# Minibinder designs against ribonuclease VapC

Target, bacterial ribonuclease VapC: MKQVFADTAYWIALTNPFDQHHAAAVEASSSLGQVRLITTDAVLTEFLNALADSGVNIRALAIRTVETILNNPMVKVLPQSRASFNSAFALYKARPDKGYSLTDCLSMTVMRKHRLSLVLTSDRHFEQEGFVALMLTRPRR

Starting minibinder: VLLSLANQIIDIFYDILLDGFSDSEIEEYLEKNFGPNWRNFLDFMSEFLGVDSEEVEKVIRDIESASSDEAKRKIMFRFIRRLKRALAQ

In silico complex, binder last:
């Protein structure tokens, strides 16, 4: 079964129909067929933090979305560890000329460890490291 | 399968919009979020709620004809409020 990494940008784009990448997130989701999604605690943390202070209804949206993700057997949420932090920080240090956040670096090192090439994201940083950013490529027909 | 998960997440937004938001919260949400993608919002909402396509087309024409972003937001707000009230019974 194909495995695809899901980044914070994917989850944010799905939850807000006005997000400029909403349609791309839906189209990428429809194009992939049967897949296993891989994401991380750090991604879900970033998602919850992004929606934390936008009012009680948007906060409830974020809570319900994460509950849905955690309860869906097609999604594997990888835990953070000191080892994963150290690997991400090593990449962060190795790319002083790139604007990668630590969360980007964590996602990229997880993807390499798990031999993933496909990521649901609109973030071009993933393309710079040789990954295929599915919300930036044209949907297959 | 992945589309099913994506639709579950999208459905959460519309459930909260219709059941949780007050009129003033809808207005505030639109002030922060209304933008060039308003057509996508209408298309998804109309599919989710089963809104008559001629009604949706009229809203689209009204928004396209509006002279300012504020006028466009007000048209969208009134449409959402109308649907919310109709579904609340």
């Amino acid at each position: 079964m194909k495995q695809v990494f899901a980044d914070t940008a994917y989850w944010i784009a799905l939850t807000n129909p006005f997000d400029q990448h909403h349609a791309a997130a839906v189209e990428a989701s429809s194009s992939l067929g049967q897949v296993r999604l891989i994401t991380t605690d750090a991604v879900l943390t970033e998602f919850l933090n992004a929606l934390a202070d936008s009012g009680v209804n948007i906060r409830a949206l974020a809570i319900r979305t994460v509950e849905t993700i955690l309860n869906n057997p097609m999604v594997k949420v990888l835990p953070q560890s000191r080892a994963s932090f150290n690997s991400a920080f090593a990449l962060y240090k190795a790319r002083p000329d790139k604007g990668y956040s630590l969360t980007d670096c964590l996602s990229m090192t997880v993807m390499r460890k798990h031999r993933l090439s496909l990521v649901l994201t609109s973030d071009r940083h993933f393309e710079q490291e040789g990954f295929v950013a599915l919300m930036l490529t044209r949907p297959r027909r | 399968v992945l589309l099913s998960l994506a639709n579950q997440i999208i459905d959460i937004f519309y459930d909260i919009l219709l059941d949780g938001f007050s009129d003033s919260e809808i207005e505030e949400y639109l002030e922060k979020n209304f933008g060039p993608n308003w057509r996508n919002f209408l298309d998804f909402m109309s599919e989710f709620l089963g809104v008559d396509s001629e009604e949706v087309e009229k809203v689209i024409r009204d928004i396209e004809s509006a002279s300012s972003d504020e006028a466009k937001r007000k048209i969208m707000f009134r449409f959402i409020r109308r649907l919310k009230r109709a579904l609340a019974q």

All structures and binding changes described here were predicted computationally, and none was observed in an experiment.

## The contact with target Asn57

Binding-wise, the F21N variant was predicted to be severely impaired relative to the starting design, which served as the first lead. Phe21, in the loop after the binder's first helix, had rested against target Asn57, whereas the smaller, polar asparagine hardly reached it. Binder Asn33 also lost touch with target Phe18, and binder Phe44 with target Val26. The loop probably needed a longer, nonpolar side chain.

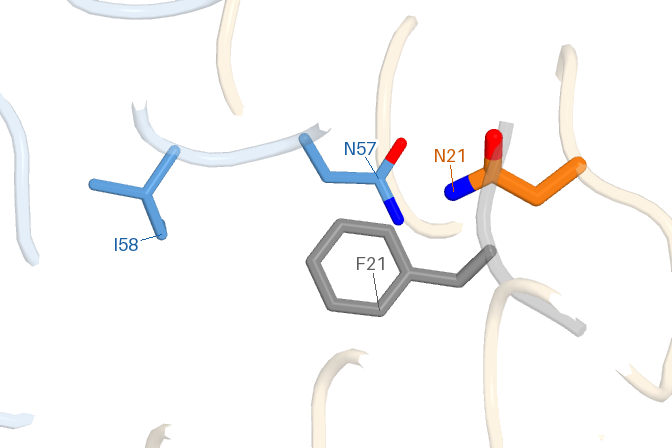
F21N beside target Asn57 and Ile58, with the old side chain in gray, the new one in orange and target residues in blue. Only one of the repeated predictions is pictured each time, with dashes for its possible hydrogen bonds; the text counts only contacts that most of the models share.

The modelled interaction between the target and the E25D variant suffered badly. Glu25, in the binder's second helix, had hydrogen-bonded to target Asn57, and aspartate kept that bond. Binder Asn37 picked up target Gln20, while binder Phe44 left target His22. The contacts did not explain so large a loss, although the shorter side chain may have made the bond harder to accommodate.

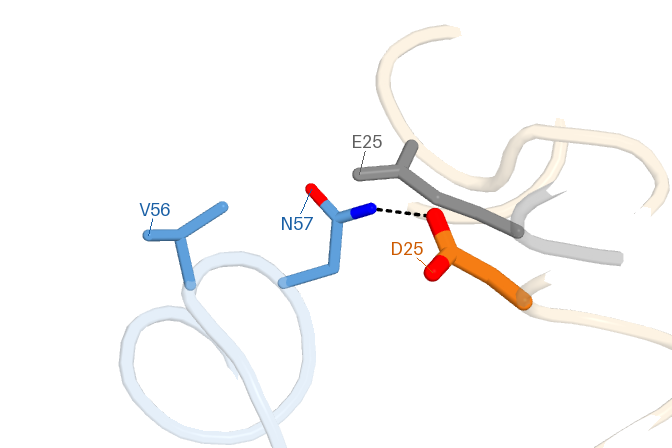
E25D with target Val56 and Asn57.

## The first helix at target His22

Relative to the current lead, I10E made the design a poorer predicted binder. Ile10, in the binder's first helix, had lain against target His22. Glutamate kept that contact and added a hydrogen bond to the histidine. Stripping water from a charged group is costly, and the new bond may not have repaid that cost.

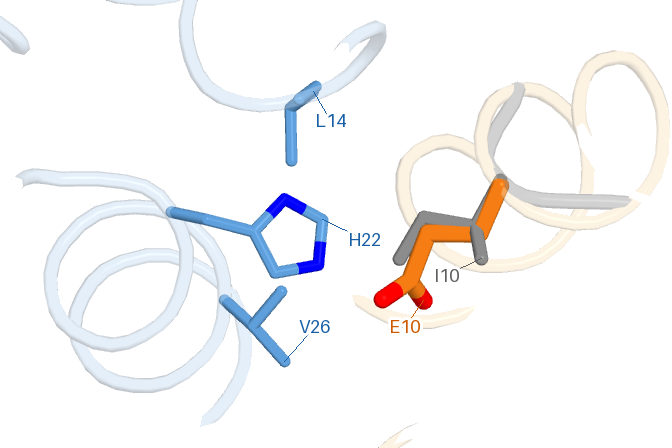
I10E with target Leu14, His22 and Val26.

With I10M, computed binding came out about equal to that of the current lead. Methionine preserved the contact with target His22 and extended to target Val26, without a clear benefit. This position seemed to prefer a nonpolar side chain while allowing some variation in shape. Ile10 stayed.

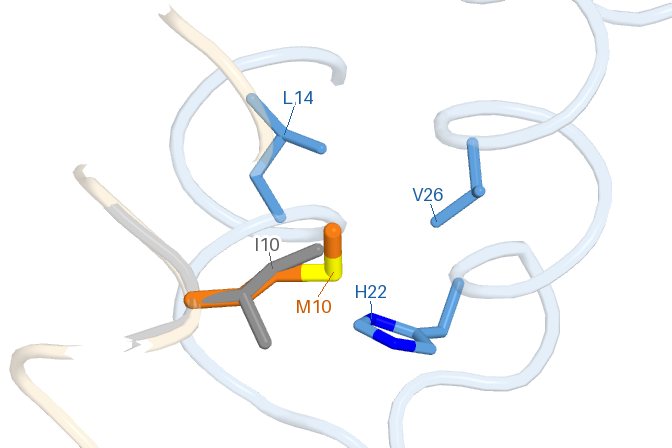
I10M with target Leu14, His22 and Val26.

## The surfaces around target Asn57 and Phe18

For the F21M variant, predicted binding was improved, and it became the current lead. Methionine lay against target Asn57 much as phenylalanine had. Binder Phe44 lost target Val26, as it had with F21N, so that loss did not account for the opposite outcomes. Methionine may have supplied the nonpolar reach that asparagine lacked while fitting more flexibly than a rigid ring.

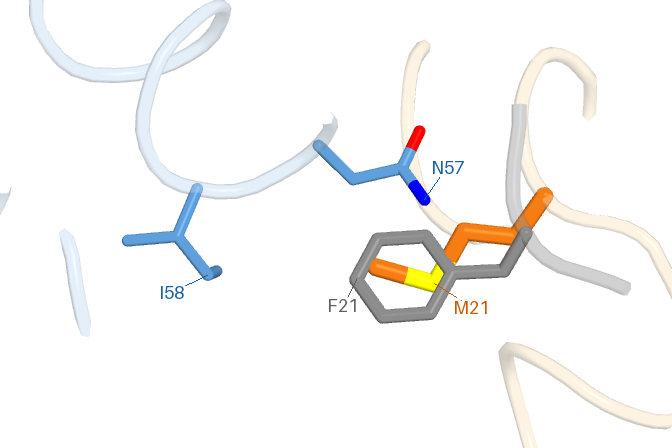
F21M with target Asn57 and Ile58.

The interaction between the target and the N37G variant was predicted to suffer. Asn37, in the loop after the binder's second helix, had hydrogen-bonded to the backbone of target Phe18, and glycine made a bond there through its own backbone. Binder Trp38 and Met76 gained contact with target Phe18, and binder Gln8 with target Thr68. However, binder Asn33 lost target Phe18, and binder Phe44 lost target Ala23. Glycine may have loosened the loop more than the new contacts could offset.

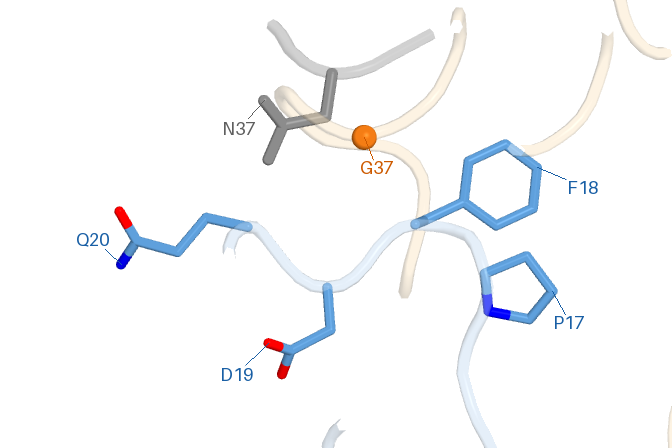
N37G with target Pro17, Phe18, Asp19 and Gln20.

Compared with the current lead, K32R gave an equivalent binder in the predictions. Lys32, in the binder's second helix, had made no consistent contact with the target. Arginine reached the backbone of target Ser54 with a hydrogen bond, but such bonds at an exposed edge compete with water and often add little. The substitution was not kept.

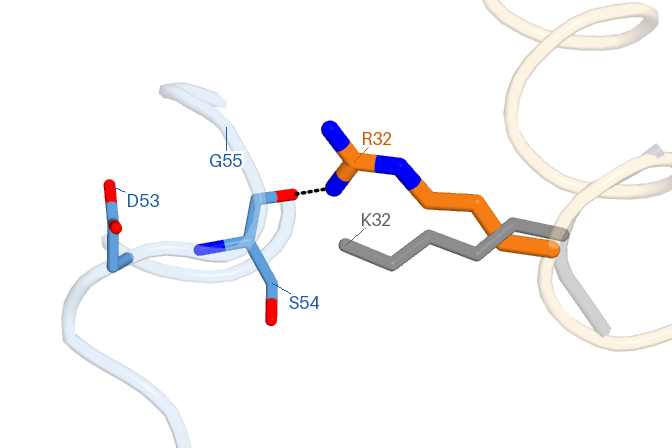
K32R with target Asp53, Ser54 and Gly55.

With Y29H, predicted binding came out far weaker than for the current lead. Tyr29, also in the binder's second helix, had hydrogen-bonded to target Asn16 and touched target Phe18 and Ile58. Histidine retained only the Ile58 contact. Its smaller, more polar ring was apparently unable to span these residues.

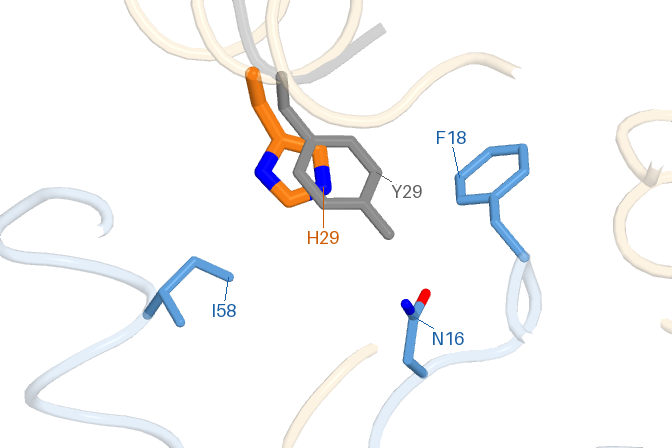
Y29H with target Asn16, Phe18 and Ile58.

In binding terms, the K32H variant was predicted to be unchanged. Neither lysine nor histidine engaged the target consistently, which suggested that binder position 32 lay outside the important surface. Lys32 remained.

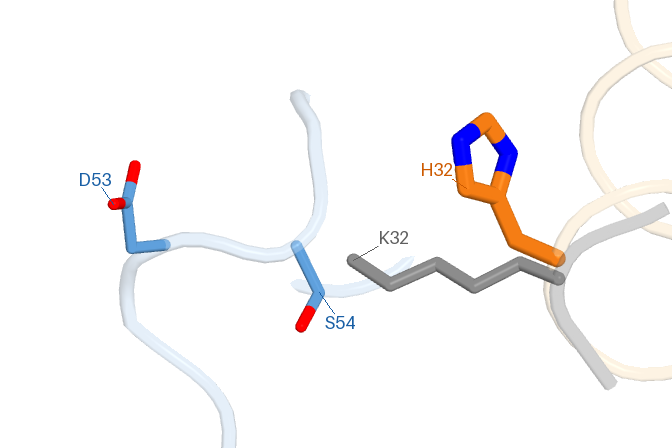
K32H with target Asp53 and Ser54.

## Along the first helix and nearby loops

The next design combined L3S, N40S and D43Q, and its computed interaction with the target benefited. Leu3, in the binder's first helix, had leaned on target Ser30, whereas serine only grazed target Ser29 and Ser30. Binder positions 40 and 43, in the third helix, had no lasting target contact before or after. A small polar residue may have suited the target's serines, or removing the charge of binder Asp43 may have helped, but no substitution was tested alone. All three entered the current lead.

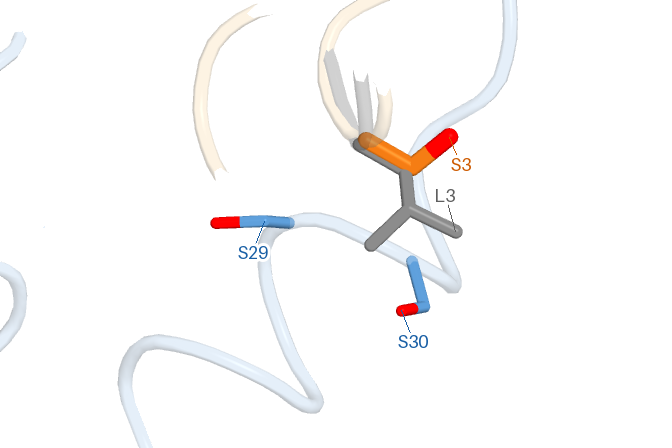
L3S with target Ser29 and Ser30.

Relative to the current lead, F13Y made the design a better predicted binder, and it was carried forward. Tyrosine preserved the contacts that binder Phe13, in the first helix, had made with target Pro17 and Leu61, both suitable partners for an aromatic ring. No hydrogen bond appeared for the added hydroxyl, but binder Leu2 gained a backbone-to-backbone bond with target Gly33. The helix may have settled slightly differently, since the local contacts did not explain the gain.

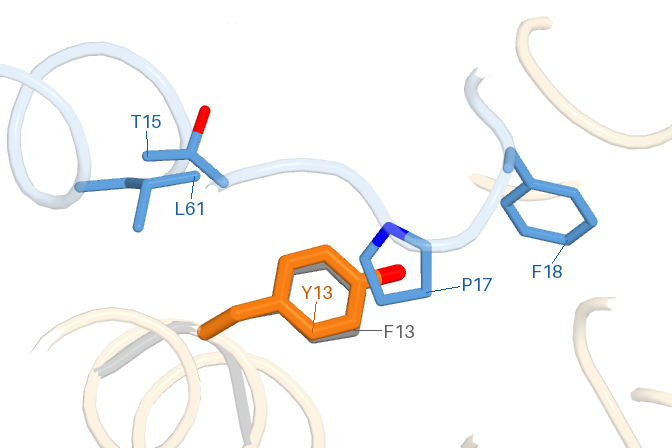
F13Y with target Thr15, Pro17, Phe18 and Leu61.

With V1H, N37G and F79L together, modelled binding came out much weaker than for the current lead. Binder Val1 had sat against target Gly33, whereas histidine only brushed target Gly33 and Met74. Glycine at binder position 37 bonded to target Phe18 through its backbone but lacked asparagine's contact with target Gln20. Position 79, in the binder's fifth helix, stayed clear of the target.

Elsewhere, binder Met21, Tyr29 and Phe34 gained contacts with target Ile58, Asn16 and Phe18, respectively, while binder Ile16, Asn33 and Phe44 lost target Ala60, Phe18 and His22. The earlier result made N37G a suspect, but this design could not separate the substitutions.

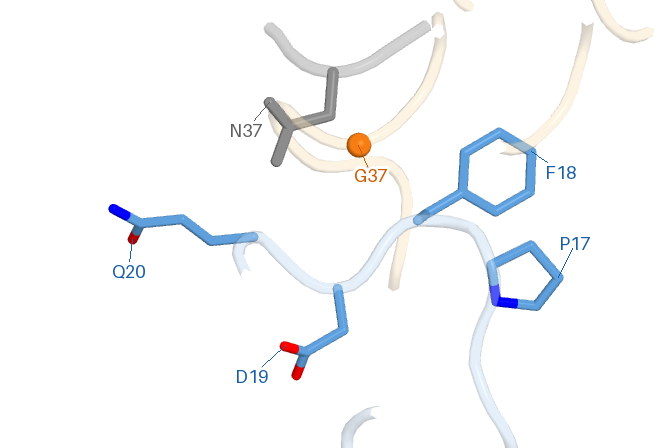
N37G in the combined design, with target Pro17, Phe18, Asp19 and Gln20.

Binding-wise, the variant with V1H alone was predicted to be unchanged. At the binder's N-terminus, histidine traded valine's contact with target Gly33 for glancing ones with target Gly33, Gln34 and Met74. This tip seemed tolerant, making V1H an unlikely cause of the combined design's loss. Val1 was retained.

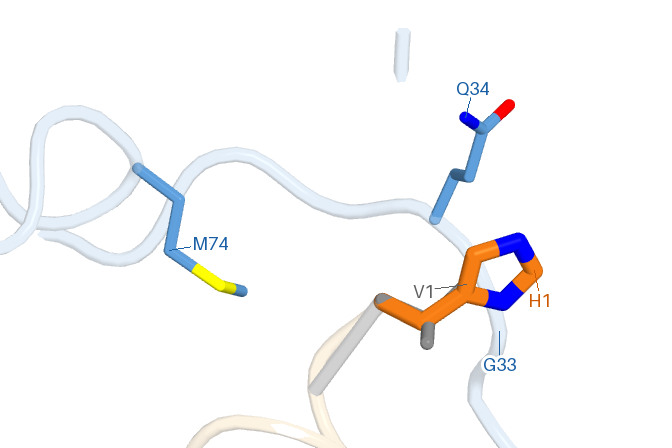
V1H with target Gly33, Gln34 and Met74.

When N37G was made alone in the current lead, the predicted interaction suffered greatly. Glycine again bonded to the backbone of target Phe18 but gave up target Gln20, and binder Leu2 lost its bond to target Gly33. Binder Asn33 lost target Phe18, as in every Gly37 design, suggesting that Asn37 helped hold this region in place. N37G alone was thus enough for a large loss, while the effect of F79L remained unknown.

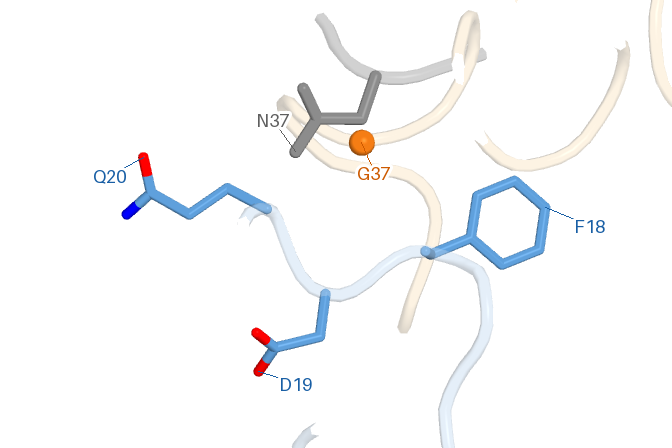
N37G with target Phe18, Asp19 and Gln20.

## Around the target Pro17–Phe18 loop and beyond

Retested against the current lead, K32R gave an equivalent predicted binder. This time arginine, like lysine, made no persistent target contact. Its earlier hydrogen bond to target Ser54 therefore looked incidental, and Lys32 stayed.

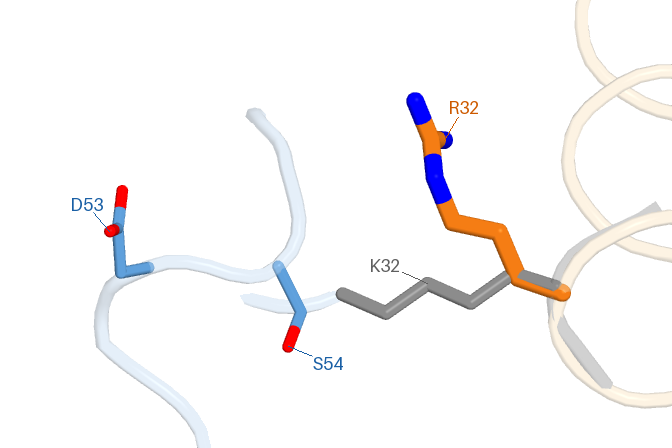
K32R with target Asp53 and Ser54.

With F41Q, computed binding came out far below that of the current lead. Phe41, in the binder's third helix, had covered target Pro17 and Phe18. Glutamine still touched both, but a polar amide was probably a poor replacement for an aromatic face against these nonpolar rings. Binder Leu5 gained contact with target Trp11, and binder Leu2 lost its bond to target Gly33.

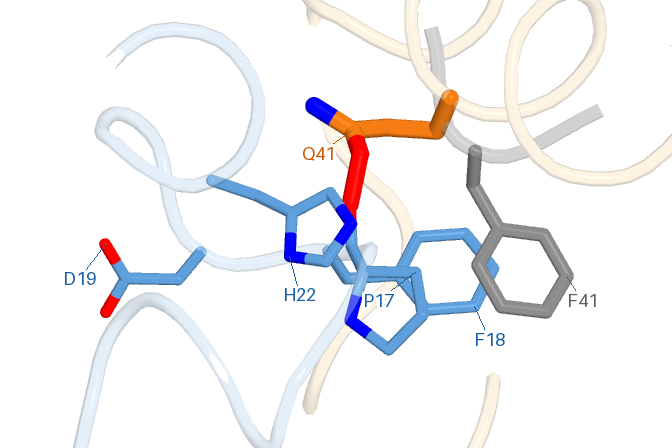
F41Q with target Pro17, Phe18, Asp19 and His22.

For the D15E variant, predicted binding was unchanged. Asp15, in the binder's first helix, had formed a salt bridge with target Arg64, and glutamate did the same. The long, flexible arginine could presumably meet an acid of either length. Asp15 was kept.

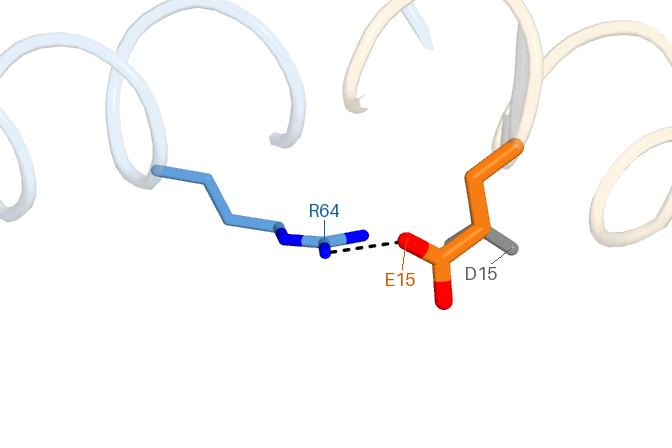
D15E with target Arg64.

The interaction between the target and the R73L variant was predicted to suffer heavily. Neither residue at position 73, in the binder's fifth helix, made regular contact with the target, and the only contact lost was the bond from binder Leu2 to target Gly33. That did little to explain the size of the drop. Arg73 may have supported the binder's own fold or charge balance.

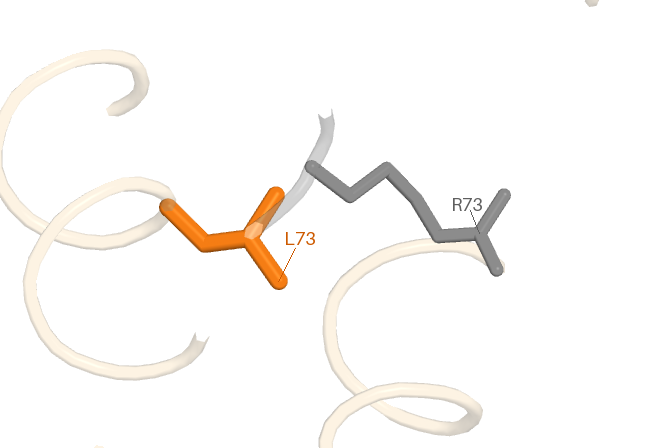
R73L, with the old binder overlaid on the new pose and no target residue near enough to be drawn.

## The best design

The best design carried L3S, F13Y, F21M, N40S and D43Q. It was predicted to bind far better than the starting design, with a confidently modelled interface.

Its sequence: VLSSLANQIIDIYYDILLDGMSDSEIEEYLEKNFGPNWRSFLQFMSEFLGVDSEEVEKVIRDIESASSDEAKRKIMFRFIRRLKRALAQ

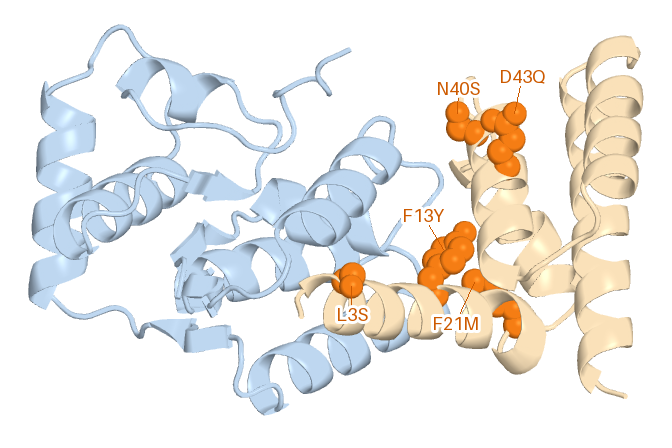
The whole complex, with the target in pale blue, the binder in pale orange and side chains that differ from the start as orange spheres.

## What the predictions favored

The predictions favored a largely nonpolar face on the binder's first helix. Its Leu2, Ala6, Ile9, Ile12 and Ile16 covered a target surface including Leu37, Met74, Trp11, Leu14 and Leu61, although these binder positions were never varied. Isoleucine or methionine suited binder position 10, tyrosine was preferred to phenylalanine at 13, and either acid at 15 paired with target Arg64.

Around target Pro17 and Phe18, the predictions favored aromatic Tyr29 and Phe41 on the binder, with Asn37 bonding to the target backbone. At target Asn57, they favored a flexible, nonpolar methionine at binder position 21 and the full length of glutamate at 25. Binder positions 1 and 32 tolerated the replacements tried, while Ser3, Ser40 and Gln43 were supported only as a group.

The predictions argued against glutamate at binder position 10, smaller polar residues at 21, 29 or 41, aspartate at 25 and glycine at 37. They also disfavored replacing binder Arg73 with leucine, despite its distance from the target. An extra hydrogen bond did not by itself ensure stronger predicted binding.